Antibody mutations against a YlxR domain-containing protein

The target, a YlxR domain-containing protein: MKQRKVPLRKCVACHEMMPKKQLIRVVKTPEDEVLIDLTGKKSGRGAYLCGKAACFKLAQKSKALDRALKHSVHPDIYEQLSRDFAAVEEEFLAAQGSVQDE

The starting antibody Fv, numbered sequentially along each chain: VH: QVQLVQSGAEVQKPGASVKVSCKASGYTFDFSHMNWVRQATGQGLEWMGWMNHDGDNTGYAQKFQGRVTLTRNTSISTAYMELTSLRSEDTAVYYCATLVLPTTGSSPTRYYWGQGTLVTVSS VL: DIQLTQSPSSLSASVGDSVTITCRASQGINYYLAWYQQRPGKVPEVLIYAGKYLESGVPSRFSGSGSGTDFTLTISSLQPEDVATYYCQKSAGRPRTFGQGTRLEIK

In silico complex, binder last:
Amino acid sequence: MKQRKVPLRKCVACHEMMPKKQLIRVVKTPEDEVLIDLTGKKSGRGAYLCGKAACFKLAQKSKALDRALKHSVHPDIYEQLSRDFAAVEEEFLAAQGSVQDE
Amino acid sequence: QVQLVQSGAEVQKPGASVKVSCKASGYTFDFSHMNWVRQATGQGLEWMGWMNHDGDNTGYAQKFQGRVTLTRNTSISTAYMELTSLRSEDTAVYYCATLVLPTTGSSPTRYYWGQGTLVTVSS
Amino acid sequence: DIQLTQSPSSLSASVGDSVTITCRASQGINYYLAWYQQRPGKVPEVLIYAGKYLESGVPSRFSGSGSGTDFTLTISSLQPEDVATYYCQKSAGRPRTFGQGTRLEIK
């Protein structure tokens, strides 16, 4: 039986393995910009985070992006990413079909 | 300058179909998920459905399930909404909307809305 | 499907007033709520996403708060250009249902 290959990646914050399409990629471009990459097509070194804002906050506190991207990420860039991540999380959860209350 | 430009107004008879296009232009930003929303004259906003950026995942509001189909042509950055078995209560302005992320660190993430497409269904 | 109920359905206030609009979800939706402004004759525009973050270019007199089932949009120091209908939306997961709207007028 032929099985479909599902690429997995680890969230740099919570360390859970997930299908790549369920993760948000943050990329360091060759121009040293740090950006969210929803298509997977931006050039540069990438790191993956699960779609929860809590995982972004954990990554920020622990400097997980700095380590994964091998690049010092300025606090102002972390703040901008935090706002972008909150917007992206809404769209990303729409892609997964449901929202669970806590 | 990102824009979402929709096709022109349409007049249709009951039982017909309509297909509205939504083209992203000023394209230096990643095209994310596309939402479709309608608004009948004097009424509130009604979410119809959405489609992810590569077109392989869609979701529809229950009210439209079976009548609405979302598609896209990624090579020309265009999304489509087709609504079939039209009724007079489908007369509305139809909008596309999406979140656009920057391609540089200096541009903010922002939502863009198309200008709307009036579809009139009359006998 | 989750229902969103806005209160009030309409309101009238004076320039300079502080007004609040509430949105109640029939089930918990965490912080996944967006607020929209639609001025007369215009397309809708996002004001606030994820319950509290202002969209780029939105004046700071707009603010959002709440989580779970109860959310609030506040407009401090109301301006004439704030005449609009305001909508909340469940902004994540499916369906992305809108509230019924709140019409704001200046008296």
């Amino acid at each position: 039986m032929k099985q479909r290959k599902v690429p997995l990646r680890k969230c740099v914050a919570c360390h859970e393995m997930m299908p790549k399409k369920q993760l948000i990629r943050v990329v360091k471009t060759p121009e040293d910009e740090v950006l969210i990459d929803l298509t997977g097509k931006k050039s540069g070194r990438g790191a993956y985070l699960c779609g929860k804002a809590a995982c972004f906050k954990l990554a920020q506190k622990s400097k997980a992006l700095d380590r994964a991207l091998k690049h010092s990420v300025h606090p102002d860039i972390y703040e901008q990413l935090s706002r972008d991540f909150a917007a992206v999380e809404e769209e990303f959860l729409a892609a997964q079909g449901s929202v669970q209350d806590e | 300058q990102v824009q979402l430009v929709q096709s022109g107004a349409e007049v249709q008879k009951p039982g017909a179909s309509v297909k509205v296009s939504c083209k992203a232009s000023g394209y230096t930003f990643d095209f994310s998920h596309m939402n479709w929303v309608r608004q009948a004259t004097g009424q509130g906003l009604e979410w119809m459905g959405w489609m992810n950026h590569d077109g392989d995942n869609t979701g529809y509001a229950q009210k439209f399930q079976g009548r609405v189909t979302l598609t896209r042509n990624t090579s020309i950055s265009t999304a489509y909404m087709e609504l079939t078995s039209l009724r007079s209560e489908d007369t509305a302005v139809y909008y596309c909307a999406t979140l656009v992320l920057p391609t540089t660190g200096s541009s903010p993430t922002r939502y863009y809305w198309g200008q709307g497409t009036l579809v009139t269904v009359s006998s | 499907d989750i229902q969103l109920t806005q209160s009030p359905s309409s309101l009238s206030a004076s320039v300079g007033d502080s007004v609040t609009i509430t949105c109640r979800a029939s089930q918990g939706i965490n912080y996944y709520l967006a607020w929209y402004q639609q001025r007369p004759g215009k397309v809708p525009e996002v004001l606030i996403y994820a319950g509290k973050y202002l969209e780029s270019g939105v004046p700071s007199r707009f603010s959002g708060s709440g989580s779970g089932t109860d959310f609030t949009l506040t407009i401090s120091s109301l301006q004439p250009e704030d005449v609009a209908t305001y909508y909340c939306q469940k902004s994540a997961g499916r369906p992305r249902t809108f509230g019924q709207g709140t019409r704001l007028e200046i008296k």

All structures and effects on binding here are computed, and none has been tested experimentally.

1. Does light-chain A92G, in CDR-L3, enhance predicted affinity over the starting template? No, it is comparable. Ala92 rests against target Glu90 and Leu93, which glycine only grazes. The methyl group seems dispensable, and the template stays.

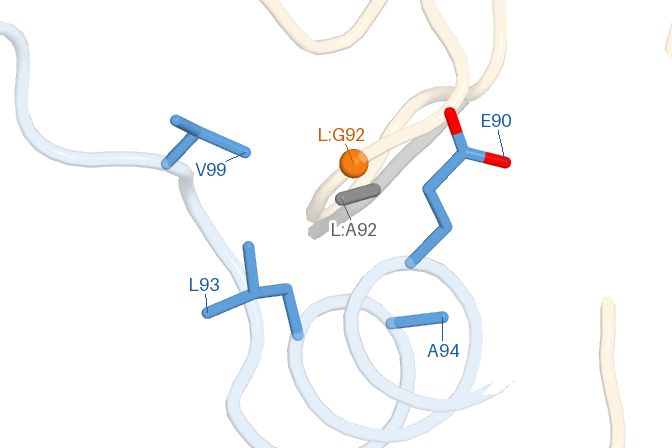
Light-chain A92G near target Glu90, Leu93 and Ala94, with the old side chain gray, the new one orange and the target blue. The close-ups each come from a single predicted structure, whose polar contacts are dashed; some don't hold up in repeat predictions, and the text doesn't count them.

2. Do heavy-chain L101I and light-chain Y53F and R96V help or hurt predicted binding? They hurt badly. In the template, Leu101 nestles against target Ile36, Leu38 and Val88, Tyr53 meets target Ala86, and Arg96 forms a salt bridge with target Glu91. Valine cannot keep that bridge, but the candidate has no reliable pose, so the cause is uncertain.

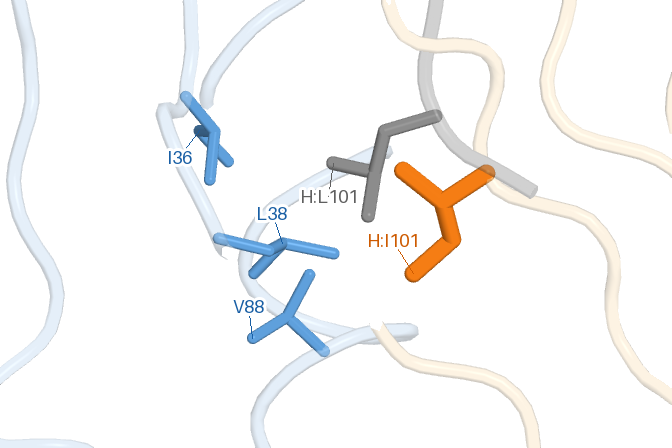
Heavy-chain L101I with target Ile36, Leu38 and Val88.

3. With heavy-chain F31W and light-chain G28V and Y53H, is the candidate predicted to bind more tightly? No, less tightly. Beforehand, Phe31 has no steady contact, Gly28 brushes target Asp101, and Tyr53 lies against target Ala86. The candidate cannot be placed with confidence, so contacts do not explain the loss.

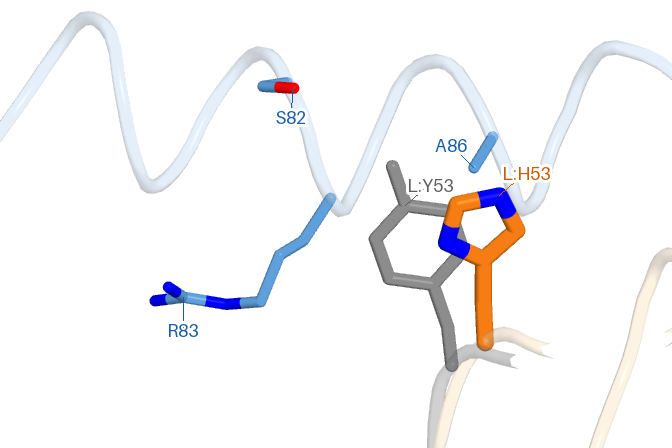
Light-chain Y53H with target Arg83 and Ala86.

4. Good or bad for predicted binding: heavy-chain G105N with light-chain Y32H and A92G? Very good, and this becomes the template. In CDR-H3, Asn105 keeps glycine's backbone hydrogen bond to target Glu33, adds bonds to target Gln80 and the Val34 backbone, and touches target Ile77. In CDR-L1, His32 hydrogen-bonds to target Glu90, where tyrosine bonded to Glu89. Since A92G alone changes little, the other two probably matter more, though their shares are unknown.

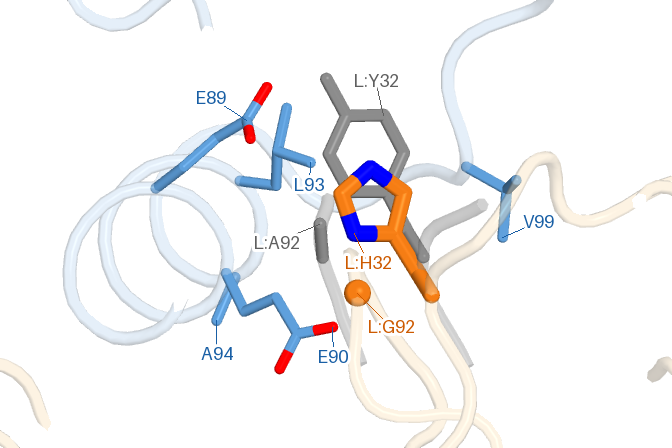
Light-chain Y32H and A92G with target Glu89, Glu90 and Leu93.

5. Is the antibody predicted to be a worse binder after light-chain H32R? Yes, it is worse. Arginine makes a salt bridge with target Glu89 but gives up histidine's hydrogen bond and close fit with target Glu90. A compact ring that reaches Glu90 appears more useful here than a full positive charge.

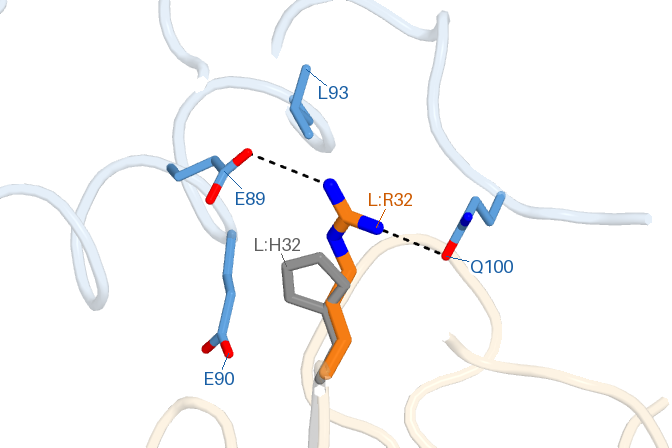
Light-chain H32R with target Glu89, Glu90 and Leu93.

6. What is the expected affinity change for heavy-chain L99V, P102D and T109N, all in CDR-H3? A large decrease. In the template, Leu99 covers target Ala87, Val88 and Glu91, Pro102 skims target Asp84, and Thr109 hydrogen-bonds to that aspartate. Valine has less reach and Asp102 might repel target Asp84, but without a dependable pose these are guesses.

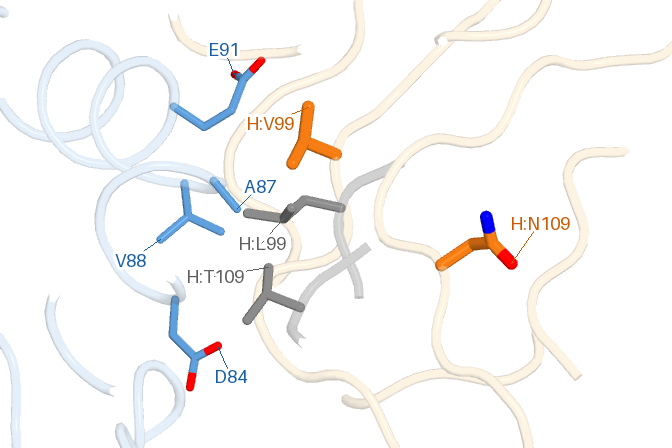
Heavy-chain L99V and T109N with target Asp84, Ala87, Val88 and Glu91.

7. Do heavy-chain T103P and N105Q with light-chain H32Q enhance predicted affinity? No, it is greatly diminished. Thr103 has only glancing contacts, but Asn105 and His32 are hydrogen-bonded to the target. Glutamine may misplace those bonds, or proline may distort CDR-H3; the modeled pose is too uncertain to tell.

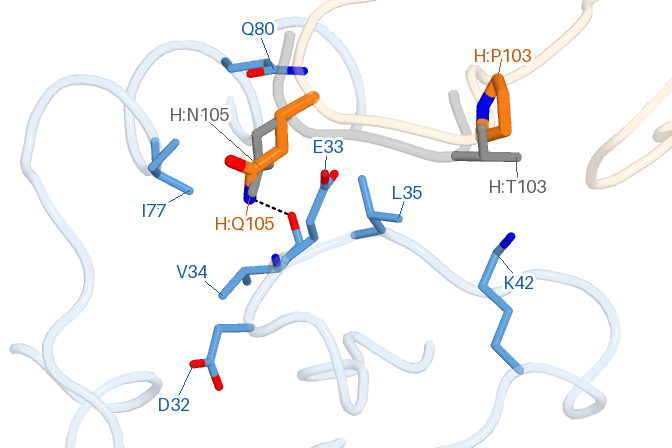
Heavy-chain N105Q and T103P with target Glu33, Val34, Ile77 and Gln80.

8. Does heavy-chain W50L, in CDR-H2, help or hurt predicted binding? It helps, and is carried forward. Tryptophan presses against target Ala94 and Ala95, while leucine only brushes Ala94. Heavy-chain His33 gains contact with target Ala94 and Glu91, and heavy-chain Asn57 with target Ala95. Perhaps removing bulk lets these neighbors settle against the helix, although some contacts elsewhere are lost.

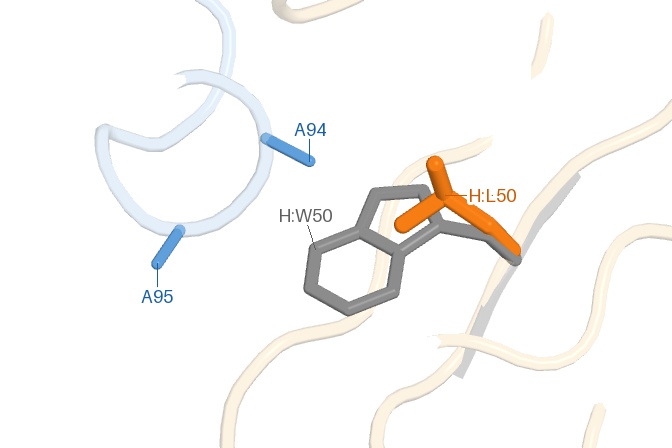
Heavy-chain W50L with target Ala94 and Ala95.

9. Is heavy-chain H33Y, in CDR-H1, predicted to bind more tightly than the template? No, about as tightly. Tyrosine loses histidine's hydrogen bonds to target Glu91 but reaches target Leu38 and Phe92, while heavy-chain Asn35 picks up a bond to Glu91. These changes may cancel, and histidine stays.

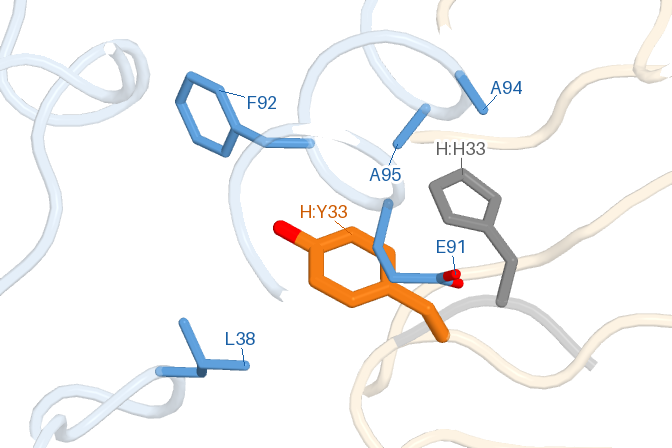
Heavy-chain H33Y with target Leu38, Glu91, Phe92 and Ala95.

10. Good or bad for predicted binding: heavy-chain F31A and N57F with light-chain R94T? Bad. Ala31 loses most of phenylalanine's contact with target Leu38, and Phe57 shifts from target Ala95 to Ala94 and Ser98. Thr94 makes no steady contact, whereas arginine hydrogen-bonds to the target Ala94 backbone. Either shortened side chain could contribute.

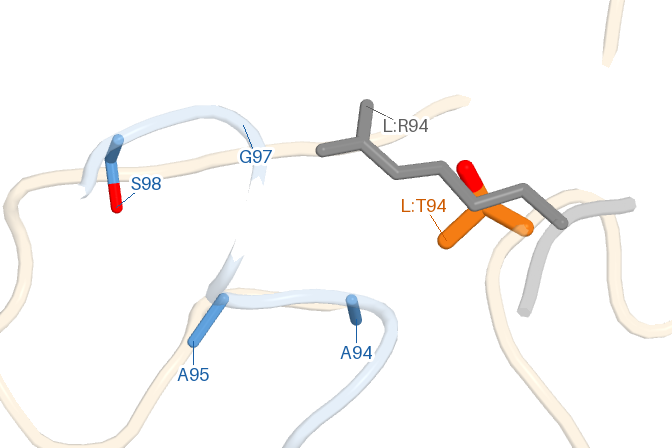
Light-chain R94T with target Ala94, Ala95 and Gly97.

11. Is the antibody predicted to be a worse binder after heavy-chain H33N, N57Q and T109A? No, it is better, and becomes the template. Asn33 hydrogen-bonds to both the side chain and backbone of target Glu91, with less bulk than histidine. Gln57 loosens contact with target Ala95. Ala109 sits against target Asp84 and bonds through its backbone, replacing threonine's side-chain bond. Heavy-chain Asp56 also regains a salt bridge with target Lys21. No single mutation can take the credit.

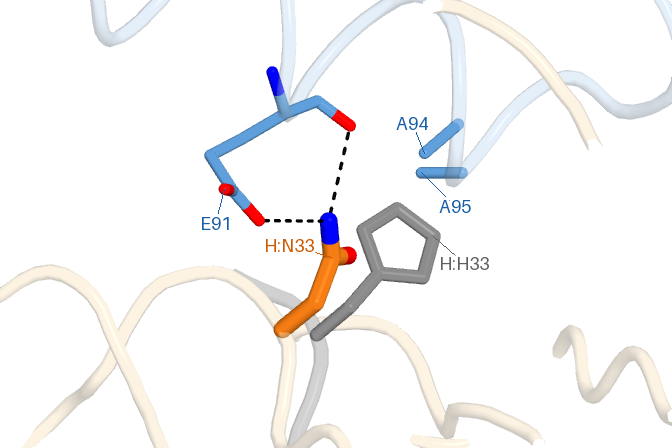
Heavy-chain H33N with target Glu91, Ala94 and Ala95.

12. What is the expected affinity change for heavy-chain D54N with light-chain A50P and G93D? A large decrease. Asn54 loses aspartate's faint contact with target Lys21. Pro50, which has no backbone NH, loses alanine's hydrogen bond to target Glu90. Asp93, like glycine, only grazes target Leu93 and Ala94, but brings negative charge toward an acidic helix. Any of these could be costly.

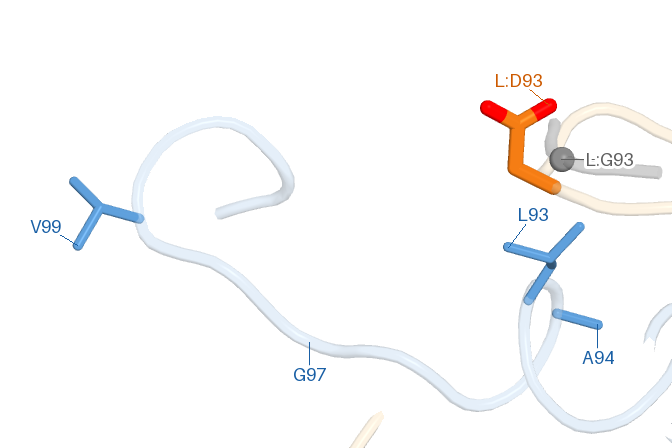
Light-chain G93D with target Leu93, Ala94 and Gly97.

13. Does heavy-chain Y111A, in CDR-H3, enhance predicted affinity? No, it is diminished. Tyrosine lies against target Ala87, whereas alanine makes no steady contact, and heavy-chain Ser32 also loses touch with target Glu91. The ring probably fills space along the helix that a methyl group cannot.

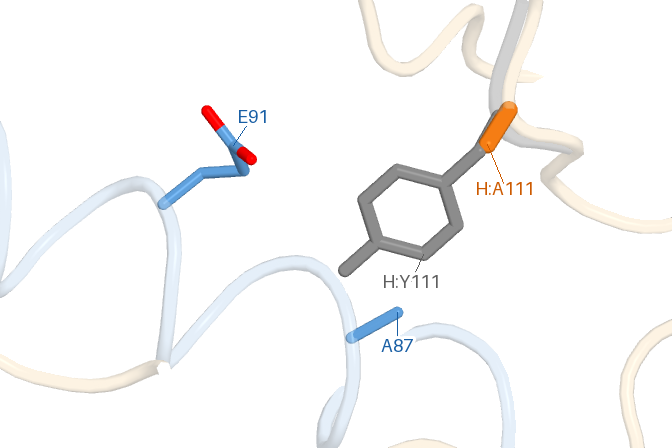
Heavy-chain Y111A with target Ala87 and Glu91.

14. Does light-chain R94Y, in CDR-L3, help or hurt predicted binding? It hurts. Arginine hydrogen-bonds to the backbone of target Ala94 and Ala95, while tyrosine merely leans on target Gly97. Carbonyls at a helix end are often free to accept hydrogen bonds, which may be why arginine suits this spot.

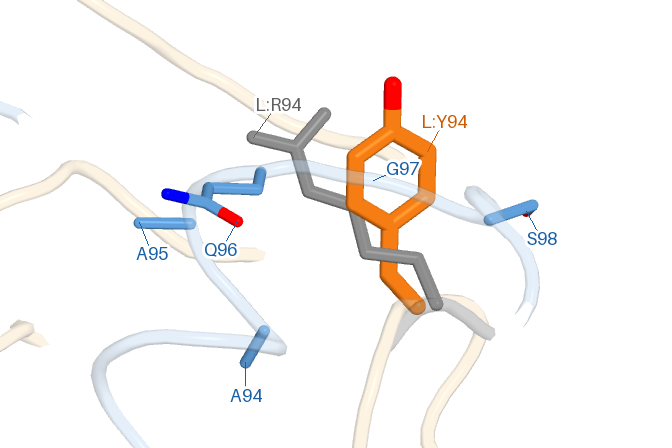
Light-chain R94Y with target Ala94, Ala95 and Gly97.

15. Is heavy-chain S106K, in CDR-H3, predicted to bind more tightly than the template? No, about as tightly. Neither serine nor lysine makes steady contact with the target, so the added charge apparently finds no partner. Serine stays.

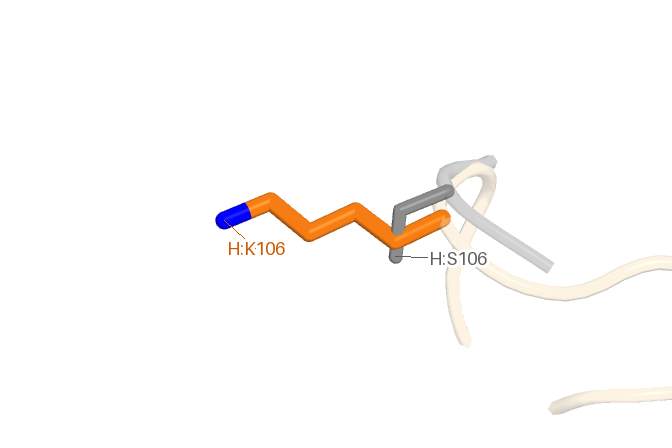
Heavy-chain S106K, with no target residue close enough to be drawn.

16. Good or bad for predicted binding: heavy-chain L50F, P102S and Y111P? Very bad. Ser102 hydrogen-bonds to target Gln80 and Asp84, where proline had only light contacts. But Phe50 loses leucine's contact with target Ala94, and Pro111 loses tyrosine's with target Ala87. Those losses, or a reshaped CDR-H3, may outweigh the new bonds.

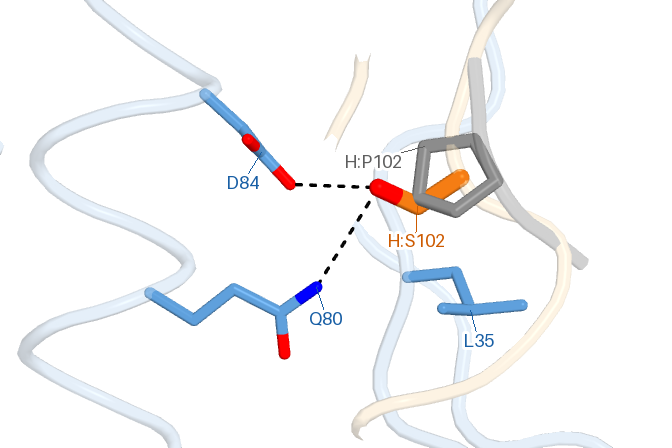
Heavy-chain P102S with target Leu35, Gln80 and Asp84.

17. Is the antibody predicted to be a worse binder after light-chain R94K? Yes, it is worse. Lysine keeps the charge but bonds to the backbone of target Gly97 instead of Ala94 and Ala95. This suggests that arginine's broad guanidinium group, able to span neighboring carbonyls, matters beyond its charge.

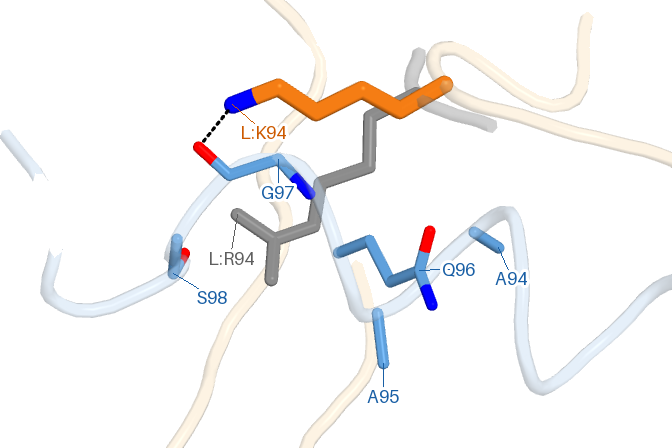
Light-chain R94K with target Ala94, Ala95 and Gly97.

18. What is the expected affinity change for heavy-chain T104I with light-chain A50Y and R94T? A large decrease. Ile104 loses threonine's contact with target Glu33, and Thr94 loses arginine's hydrogen bonds. Tyr50 gains contacts, including a bond to target Glu89, but drops alanine's backbone bond to target Glu90. The pose shifts, perhaps to accommodate the ring, and heavy-chain Asp56 parts from target Lys21.

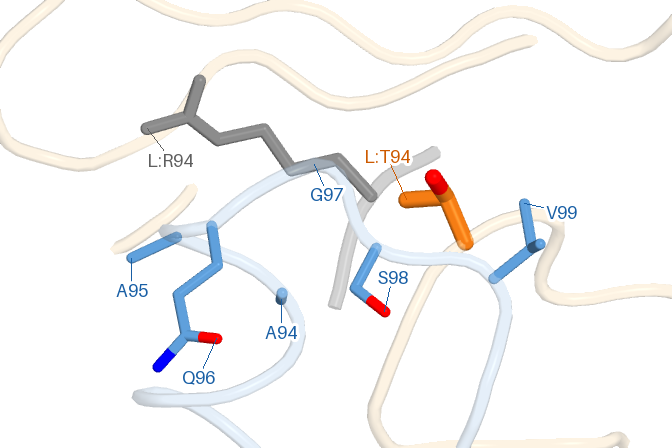
Light-chain R94T with target Ala94, Ala95, Gly97 and Ser98.

Candidate 11 is the best overall and is predicted to bind far better than the start, with a confidently modeled interface. It carries heavy-chain H33N, W50L, N57Q, G105N and T109A, and light-chain Y32H and A92G.

Its sequence: VH: QVQLVQSGAEVQKPGASVKVSCKASGYTFDFSNMNWVRQATGQGLEWMGLMNHDGDQTGYAQKFQGRVTLTRNTSISTAYMELTSLRSEDTAVYYCATLVLPTTNSSPARYYWGQGTLVTVSS VL: DIQLTQSPSSLSASVGDSVTITCRASQGINYHLAWYQQRPGKVPEVLIYAGKYLESGVPSRFSGSGSGTDFTLTISSLQPEDVATYYCQKSGGRPRTFGQGTRLEIK

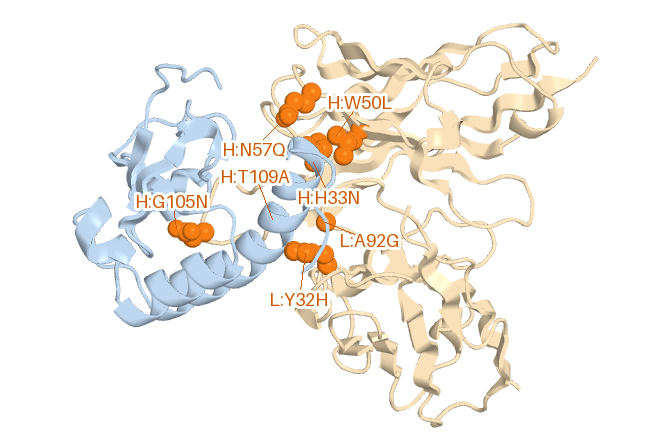
The whole final complex, with the target pale blue, the antibody pale orange and side chains that differ from the start as orange spheres.

What does this target want from a binder? The predictions favor well-placed hydrogen-bond donors along its acidic helix: light-chain Tyr31 for target Glu89, light-chain His32, Ser91 and the Ala50 backbone for target Glu90, and heavy-chain Asn33 and light-chain Arg96 for target Glu91. At the helix end, they favor light-chain Arg94 over lysine or tyrosine, and heavy-chain Leu50 over tryptophan.

The favored designs also keep heavy-chain Leu99 and Tyr111 against target Ala87, and heavy-chain Leu101 against target Ile36 and Leu38. Heavy-chain Asn105 bonds to the target strand at Glu33 and Val34, and heavy-chain Asp56 pairs with target Lys21. Several of these roles rest on modeled contacts or grouped mutations alone.

The predictions argue against stripping the ring from heavy-chain position 111, and against adding positive charge simply because the helix is acidic, as with arginine at light-chain position 32. New prolines appear only in poorly performing combinations, so they merit caution, though their own effect is never isolated.